Client: The target is a Bacteroidota HxlR family transcriptional regulator, possibly just one domain of it: MNYVIKPSFRSGCSVSTSLDLLGDKWSLLIIRDIFLHRNTFSQFLKESPEGIATNILTDRLKKLRAFGVIDFIQKSADKKIKSFYLTQKGIDLYPVLYGFHNWSIKHVDYEKHEVVENTLKANEGKSDTEIIQSAQEEYMNYRKDEFGF

My starting design is a 94-residue minibinder: PPPLSDEELFDRIMSAGFDILEEAEEARRRGRRGPRGVGERELAAEYREAAALLRERADARTAELLMDLMAFLRENAPEAFRRLARRVRELLRQ

Modelled complex:
């Protein structure tokens, strides 16, 4: 039997393609958490306010790695603890997270988490471009310090 | 060497689970089949042994989270479950 084309994206639409990769309830939240310097399973599970289950977290990390959005390093062989980081492809998703943030702040009436309120305060007077670039640079500096690249 | 903290224990077992599932998925893509399955009685016994070790060695929250993963794998990926349960026993027996 000849190899058949693997299941792929539903259509040629770029929005649909992005949703096929990222359109579940958890993938963008994991990316958010890595931008916030969460890198290990314990940090994802204990610091996630949305309460992701262990099996779902594992599956989503595998999926995000398979698409090249994240990768990991391991500490010494005797510890074997994975520390996940964003690739450049993952860092390029910050504007997507920022778009969700802006849309919900403008259009949804909800009780905001303290982190959201602190972020709004810290960003007063900055343009969208300044906010996005600063967040991406902050993460790249963190990644260089923590992972060496 | 000092004993593993609950956080280190959790991270090592979860990291092993990640590898186990990636290896199983890779083997499936290459058309390989896992070893012949075992009966549900054997899986239940292996779960109870690993769960007992976790309850003895880890705090309640850490044990619960790892037991939830093992229970999910027992139902959905019994070969991966057996590998993870073995890693739990290896890591927690001194």
């Amino acid at each position: 039997m000849n190899y058949v084309i693997k299941p792929s994206f539903r259509s040629g639409c770029s929005v649909s393609t992005s949703l096929d990769l990222l359109g579940d309830k958890w993938s963008l939240l994991i990316i958010r958490d890595i931008f916030l310097h969460r890198n290990t399973f314990s940090q994802f599970l204990k610091e996630s306010p949305e309460g992701i289950a262990t099996n779902i977290l594992t599956d989503r990390l595998k999926k995000l790695r398979a698409f090249g959005v994240i990768d990991f390093i391991q500490k010494s062989a005797d510890k074997k603890i994975k520390s996940f980081y964003l690739t450049q492809k993952g860092i390029d998703l910050y504007p997507v997270l920022y778009g969700f943030h802006n849309w919900s702040i403008k259009h949804v009436d909800y009780e905001k988490h303290e982190v959201v309120e602190n972020t709004l305060k810290a960003n007063e007077g900055k343009s969208d471009t300044e906010i996005i670039q600063s967040a991406q640079e902050e993460y790249m500096n963190y990644r260089k310090d923590e992972f060496g690249f | 060497p000092p004993p593993l903290s609950d956080e280190e224990l959790f991270d090592r077992i979860m990291s092993a689970g990640f590898d186990i599932l990636e290896e199983a998925e890779e083997a499936r893509r290459r058309g390989r089949r896992g070893p012949r399955g075992v009966g549900e009685r054997e899986l239940a016994a292996e779960y109870r042994e690993a769960a007992a070790l976790l309850r003895e060695r880890a705090d309640a929250r850490t044990a619960e989270l790892l037991m939830d993963l093992m229970a999910f794998l027992r139902e959905n990926a019994p070969e991966a479950f057996r590998r993870l349960a073995r890693r739990v026993r290896e890591l927690l027996r001194q």

Where does it sit?

Consultant: Binder helix 1 lies across a hydrophobic target patch that includes Phe41, Leu45, Leu61 and Phe84, bordered by the basic Lys62, Arg65 and Lys82. Binder helix 3 meets target Thr54 and Asn55. All structures and binding effects here are model predictions, and experiments might disagree.

Client: Each round alters the parent sequence, meaning the best binder so far. Is D19I with L21A stronger or weaker?

Consultant: Much weaker, by prediction. In helix 1, Asp19 forms a salt bridge with target Lys82, which Ile19 can only lean against. Ala21 hardly reaches target Lys62, where Leu21 rests. Either loss could matter.

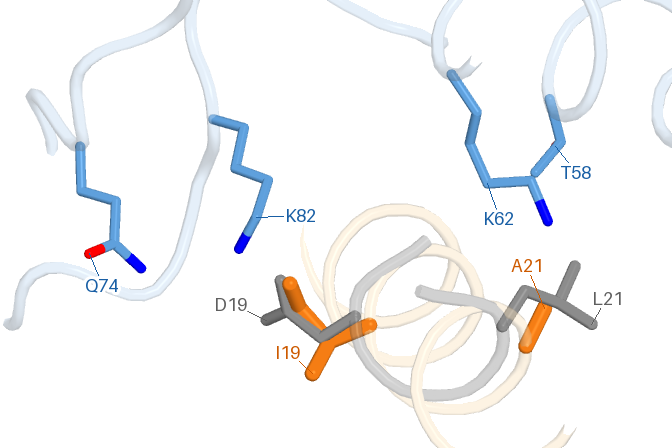
D19I and L21A near target Lys62 and Lys82, with old side chains gray, new ones orange and target residues blue. Each close-up shows one of several predicted models, with close polar atoms joined by dashes; the text follows the consensus of the predictions, so the two can differ.

Client: How would you classify binding with S15T and D68S?

Consultant: Decreased, in the model. Thr15 keeps the serine's hydrogen bond to the target Lys82 backbone, and Ser68 in helix 3 adds one to target Thr54. However, binder Leu21 and Glu22 lose their packing against target Lys62, which may outweigh that.

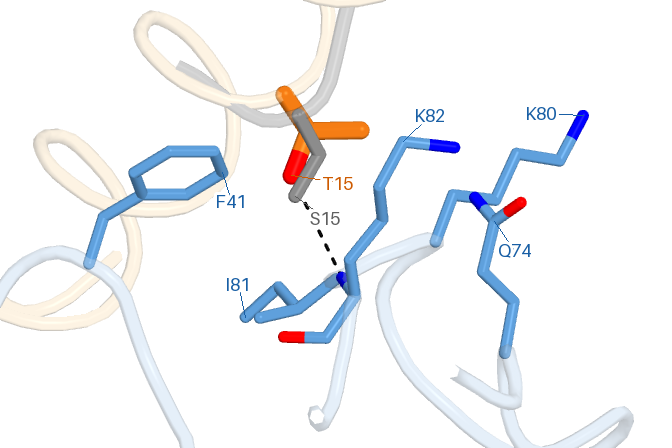
S15T with target Lys80, Ile81 and Lys82.

Client: Would F72Y with R87A be a gain or a loss?

Consultant: Neither is predicted. Either ring at binder position 72, in helix 3, rests on target Asn55. Position 87, in helix 4, makes no lasting target contact before or after.

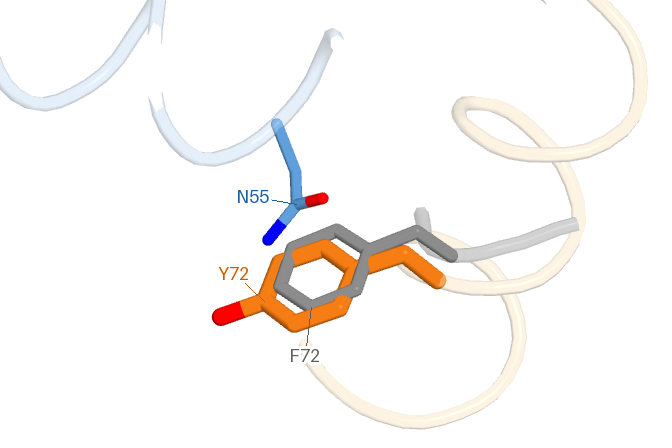
F72Y beside target Asn55.

Client: Is binding preserved with F18Q and L69F?

Consultant: Essentially, as modelled. Binder Phe18, in helix 1, fills the hydrophobic patch. Gln18 gives up much of that packing but hydrogen-bonds to target Lys82 and the Thr58 backbone, while Phe69 in helix 3 reaches Thr58 too. These may compensate, but the parent sequence stays.

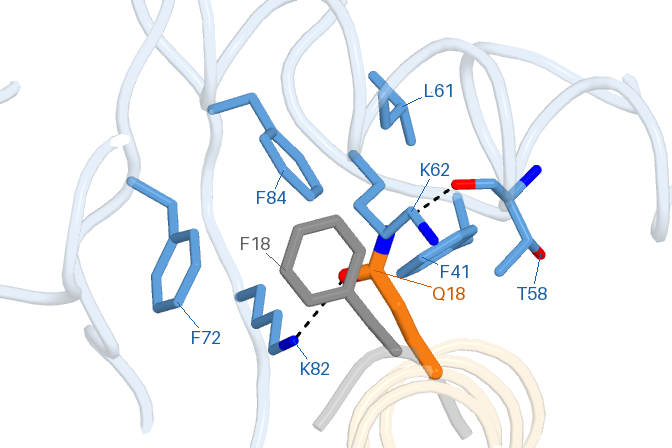
F18Q among target Phe41, Thr58, Leu61, Lys82 and Phe84.

Client: Do E8K and L65V hurt or help?

Consultant: They are expected to hurt badly. Lys8, in helix 1, still touches target Ile81, and Val65, in helix 3, still touches target Thr54. But binder Arg12 now lies near the like-charged target Lys80, and binder Leu69 leaves Thr54. Extra positive charge and a shorter side chain are both plausible causes.

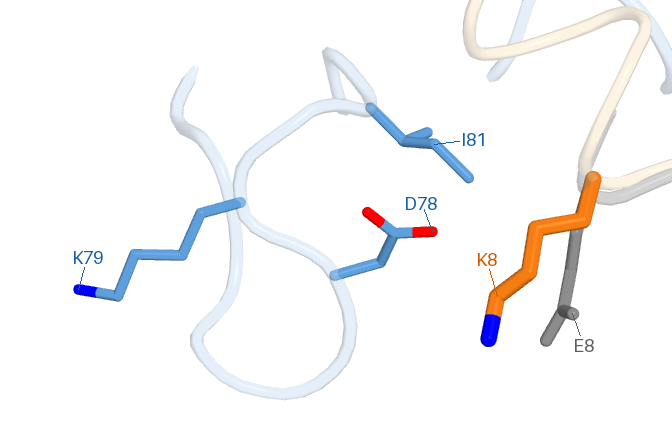
E8K near target Asp78, Lys79 and Ile81.

Client: Is the effect of E25D with F72W on affinity positive, negative or null?

Consultant: Positive, by prediction, so both enter the parent sequence. Asp25, in helix 1, retains the salt bridge to target Lys62, and Trp72 lies against target Asn55 as phenylalanine does. These unchanged partners don't explain the gain.

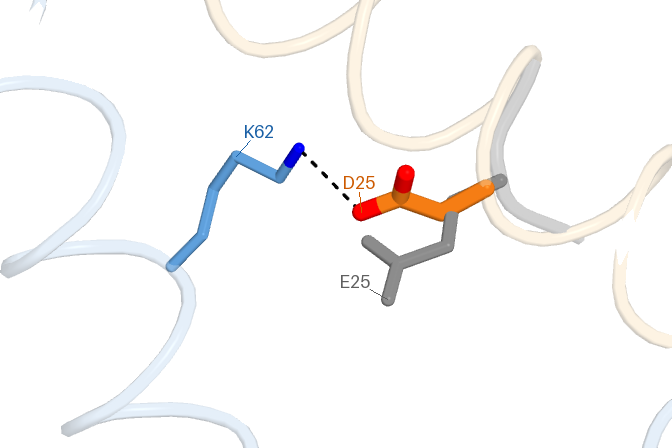
E25D beside target Lys62.

Client: Is F10L with T62D stronger or weaker than that new parent?

Consultant: Stronger in the model, and both are carried forward. In helix 3, Thr62 has no lasting contact, whereas Asp62 forms a salt bridge with target Lys46. In helix 1, Leu10 keeps target Ser42 but gives up Phe41 and Leu45. Binder Met14 picks up Leu45, and binder Glu8 pairs with target Lys79. Better charge matching may contribute, though neither substitution is tested alone.

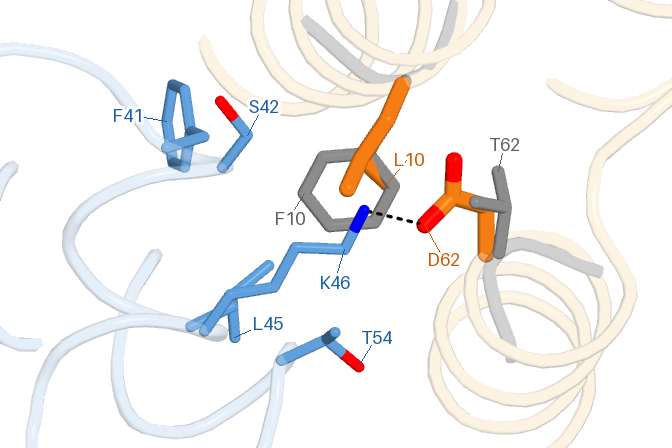
F10L and T62D with target Phe41, Ser42, Leu45 and Lys46.

Client: How does binding change with D11L and L65F?

Consultant: It is predicted to decrease sharply. Asp11, in helix 1, hydrogen-bonds to the target's Phe41 and Ser42 backbone and the Ser42 side chain. Leucine's side chain cannot do that, and binder Ser15 also loses target Lys82. Phe65 keeps the leucine's contacts and adds target Lys46, so I suspect the lost polar anchor.

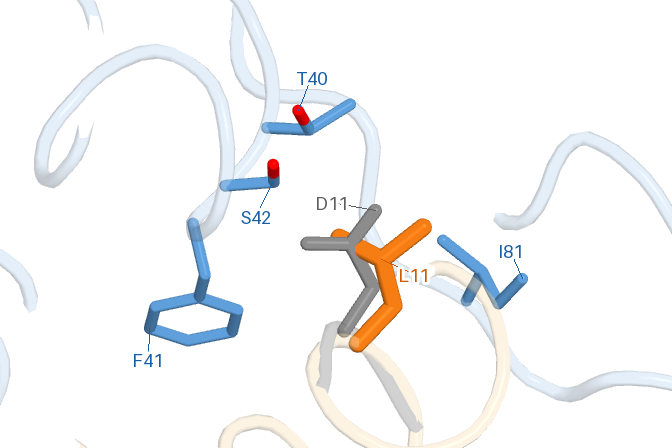
D11L with target Thr40, Phe41, Ser42 and Ile81.

Client: Are L10Q and L21W a gain or a loss?

Consultant: A predicted loss. Gln10 still touches target Ser42. Trp21 spreads over target Asn55, Thr58 and Asp59, but the backbone hydrogen bond from position 21 to target Lys62 goes, as does binder Glu8's bridge to target Lys79. The bulkier ring may unsettle helix 1.

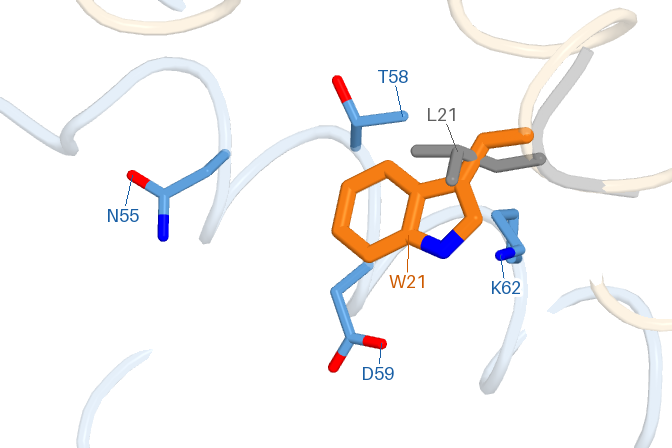
L21W with target Asn55, Thr58, Asp59 and Lys62.

Client: Does binding survive R12L and R61Q?

Consultant: Yes, the prediction is about level, and the parent stays. Arg12, in helix 1, hydrogen-bonds to the target Lys79 backbone but sits near positive Lys80. Leu12 drops both interactions and leans on target Ile81, perhaps an even trade. In helix 3, Gln61 only grazes target Lys46, against which Arg61 rests.

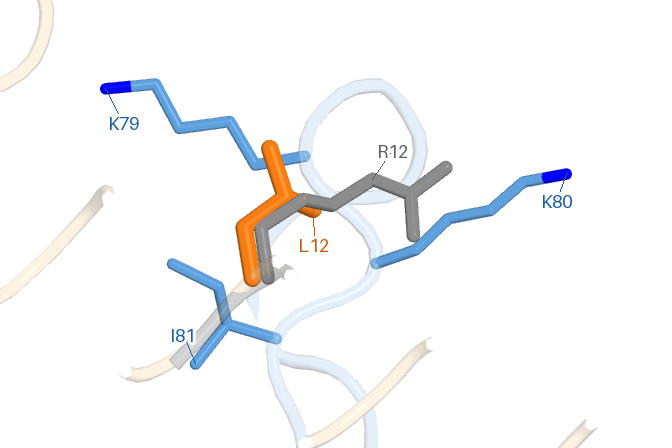
R12L with target Lys79, Lys80 and Ile81.

Client: Do L65F and L69P help or hurt?

Consultant: They hurt greatly in the model, and the binder shifts position. Leu69 contacts target Thr54 and Asn55, whereas Pro69 holds neither. Phe65 loses target Leu45 and the backbone hydrogen bond to Thr54. Proline lacks an amide hydrogen and probably distorts helix 3.

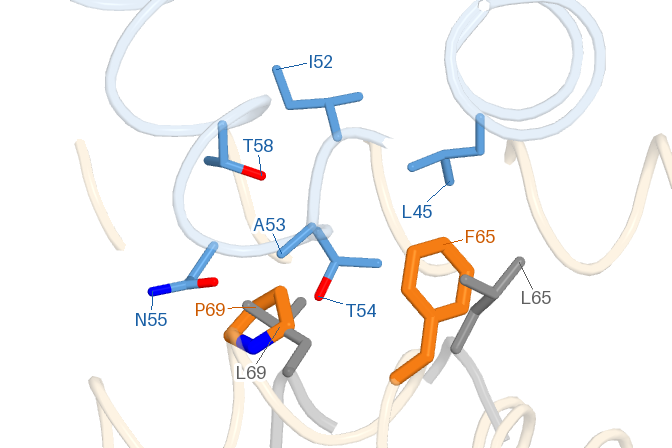
L65F and L69P near target Leu45, Thr54 and Asn55.

Client: What sign is the effect of L21Y with W72T?

Consultant: Negative, as computed. Tyr21 trades target Lys62 for Thr58, and binder Glu8 again loses target Lys79. Thr72 still touches target Asn55, though with a smaller side chain. Either substitution could be responsible.

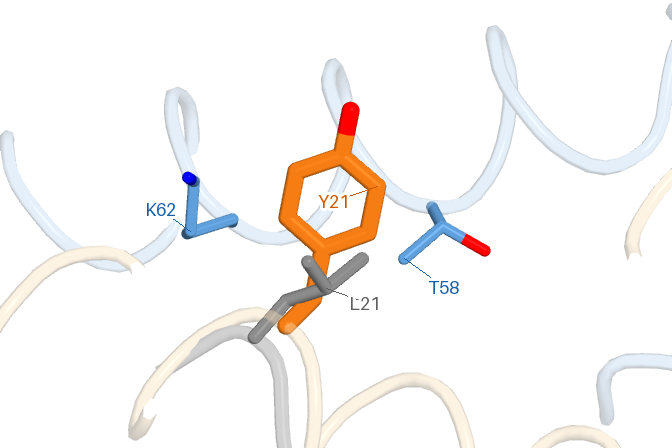
L21Y with target Thr58 and Lys62.

Client: Is S15L with D62R stronger or weaker?

Consultant: Far weaker, by prediction. Leu15 touches target Phe41 and Lys82 but forfeits the serine's hydrogen bond. Arg62 replaces the salt bridge to target Lys46 with neighboring positive charges, which should repel.

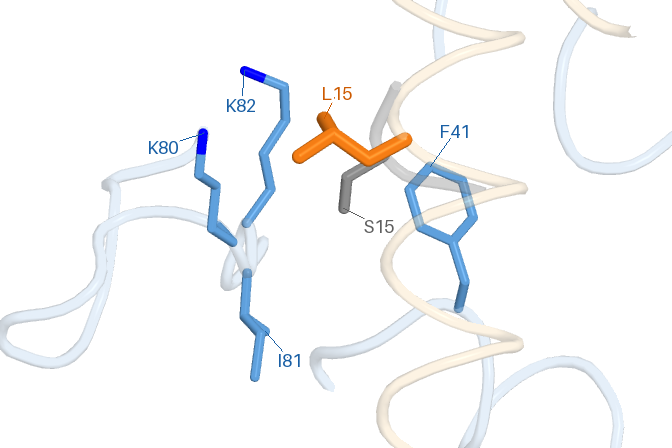
S15L with target Phe41, Ile81 and Lys82.

Client: How would you classify L21F with L65P?

Consultant: Modelled binding is decreased. Phe21, like tyrosine, leaves target Lys62 for Thr58, and binder Glu8's salt bridge disappears. Pro65 keeps the backbone hydrogen bond to target Thr54 but loses the leucine's packing there and on Leu45. Both helices probably fit less well.

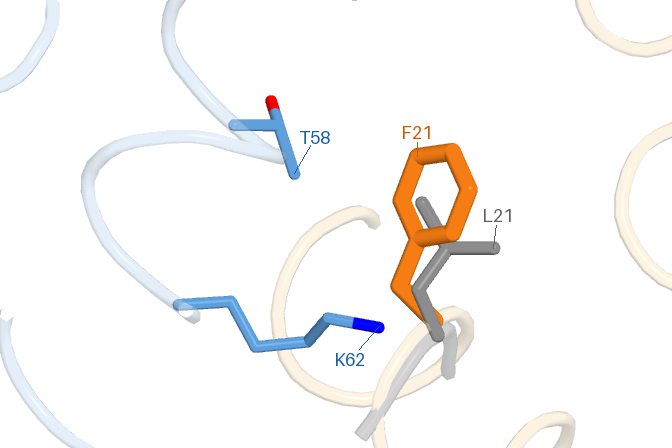
L21F with target Thr58 and Lys62.

Client: Would D11P with D25N be a gain or a loss?

Consultant: A large predicted loss. The binder cannot be placed reliably, so its new contacts are unknown. Chemically, proline removes Asp11's hydrogen-bonding side chain and may kink helix 1, while asparagine lacks the charge Asp25 offers target Lys62.

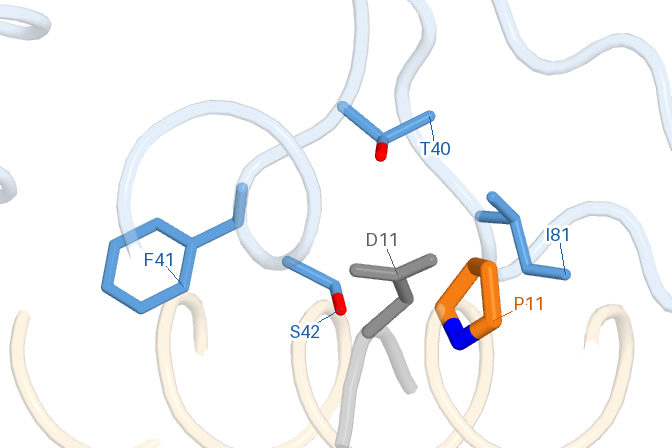
D11P with target Thr40, Phe41, Ser42 and Ile81.

Client: Is binding preserved with R12L and W72Y?

Consultant: Essentially yes, in the model, so the parent is unchanged. Leu12 exchanges the arginine's hydrogen bond and nearby like charge for packing on target Lys79 and Ile81. Tyr72 takes the tryptophan's place against target Asn55.

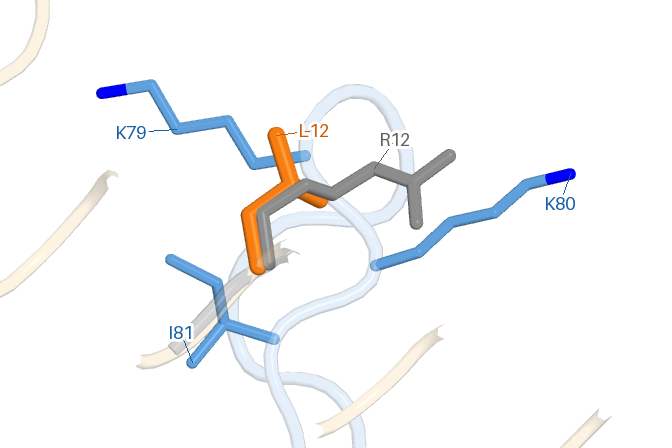
R12L beside target Lys79, Lys80 and Ile81.

Client: Which design comes out best overall?

Consultant: The one carrying F10L, E25D, T62D and F72W. It is predicted to bind better than the start, with a confidently modelled interface: PPPLSDEELLDRIMSAGFDILEEADEARRRGRRGPRGVGERELAAEYREAAALLRERADARDAELLMDLMAWLRENAPEAFRRLARRVRELLRQ

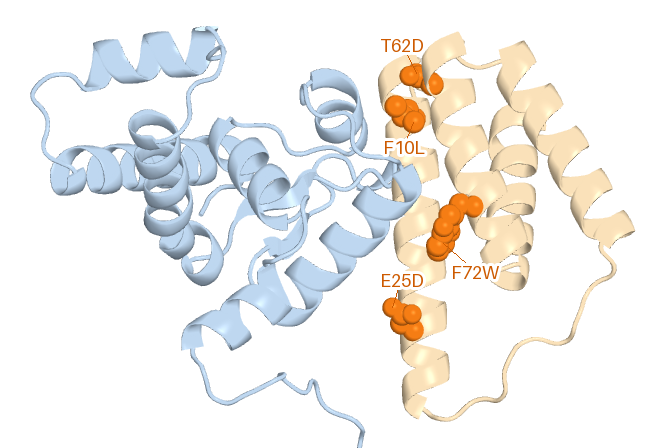
The final complex, with the target pale blue, the binder pale orange and side chains differing from the start as orange spheres.

Client: So what does this target want from a binder?

Consultant: The predictions favor acidic side chains facing its lysines: binder Glu8, Asp19, Asp25 and Asp62 opposite target Lys79, Lys82, Lys62 and Lys46. They also favor binder Asp11 and a small Ser15 hydrogen-bonding to the target backbone, and leucines at binder positions 21, 65 and 69. Binder Met14 and Phe18 cover the hydrophobic patch, although Gln18 is tolerated alongside Phe69. Binder position 72 accepts different aromatic rings, and position 12 accepts leucine.

The predictions disfavor new positive charges near those lysines, loss of Asp11, alanine or aromatic rings at binder position 21, and proline in either contacting helix. Because every round pairs two substitutions, each single-position preference remains an inference.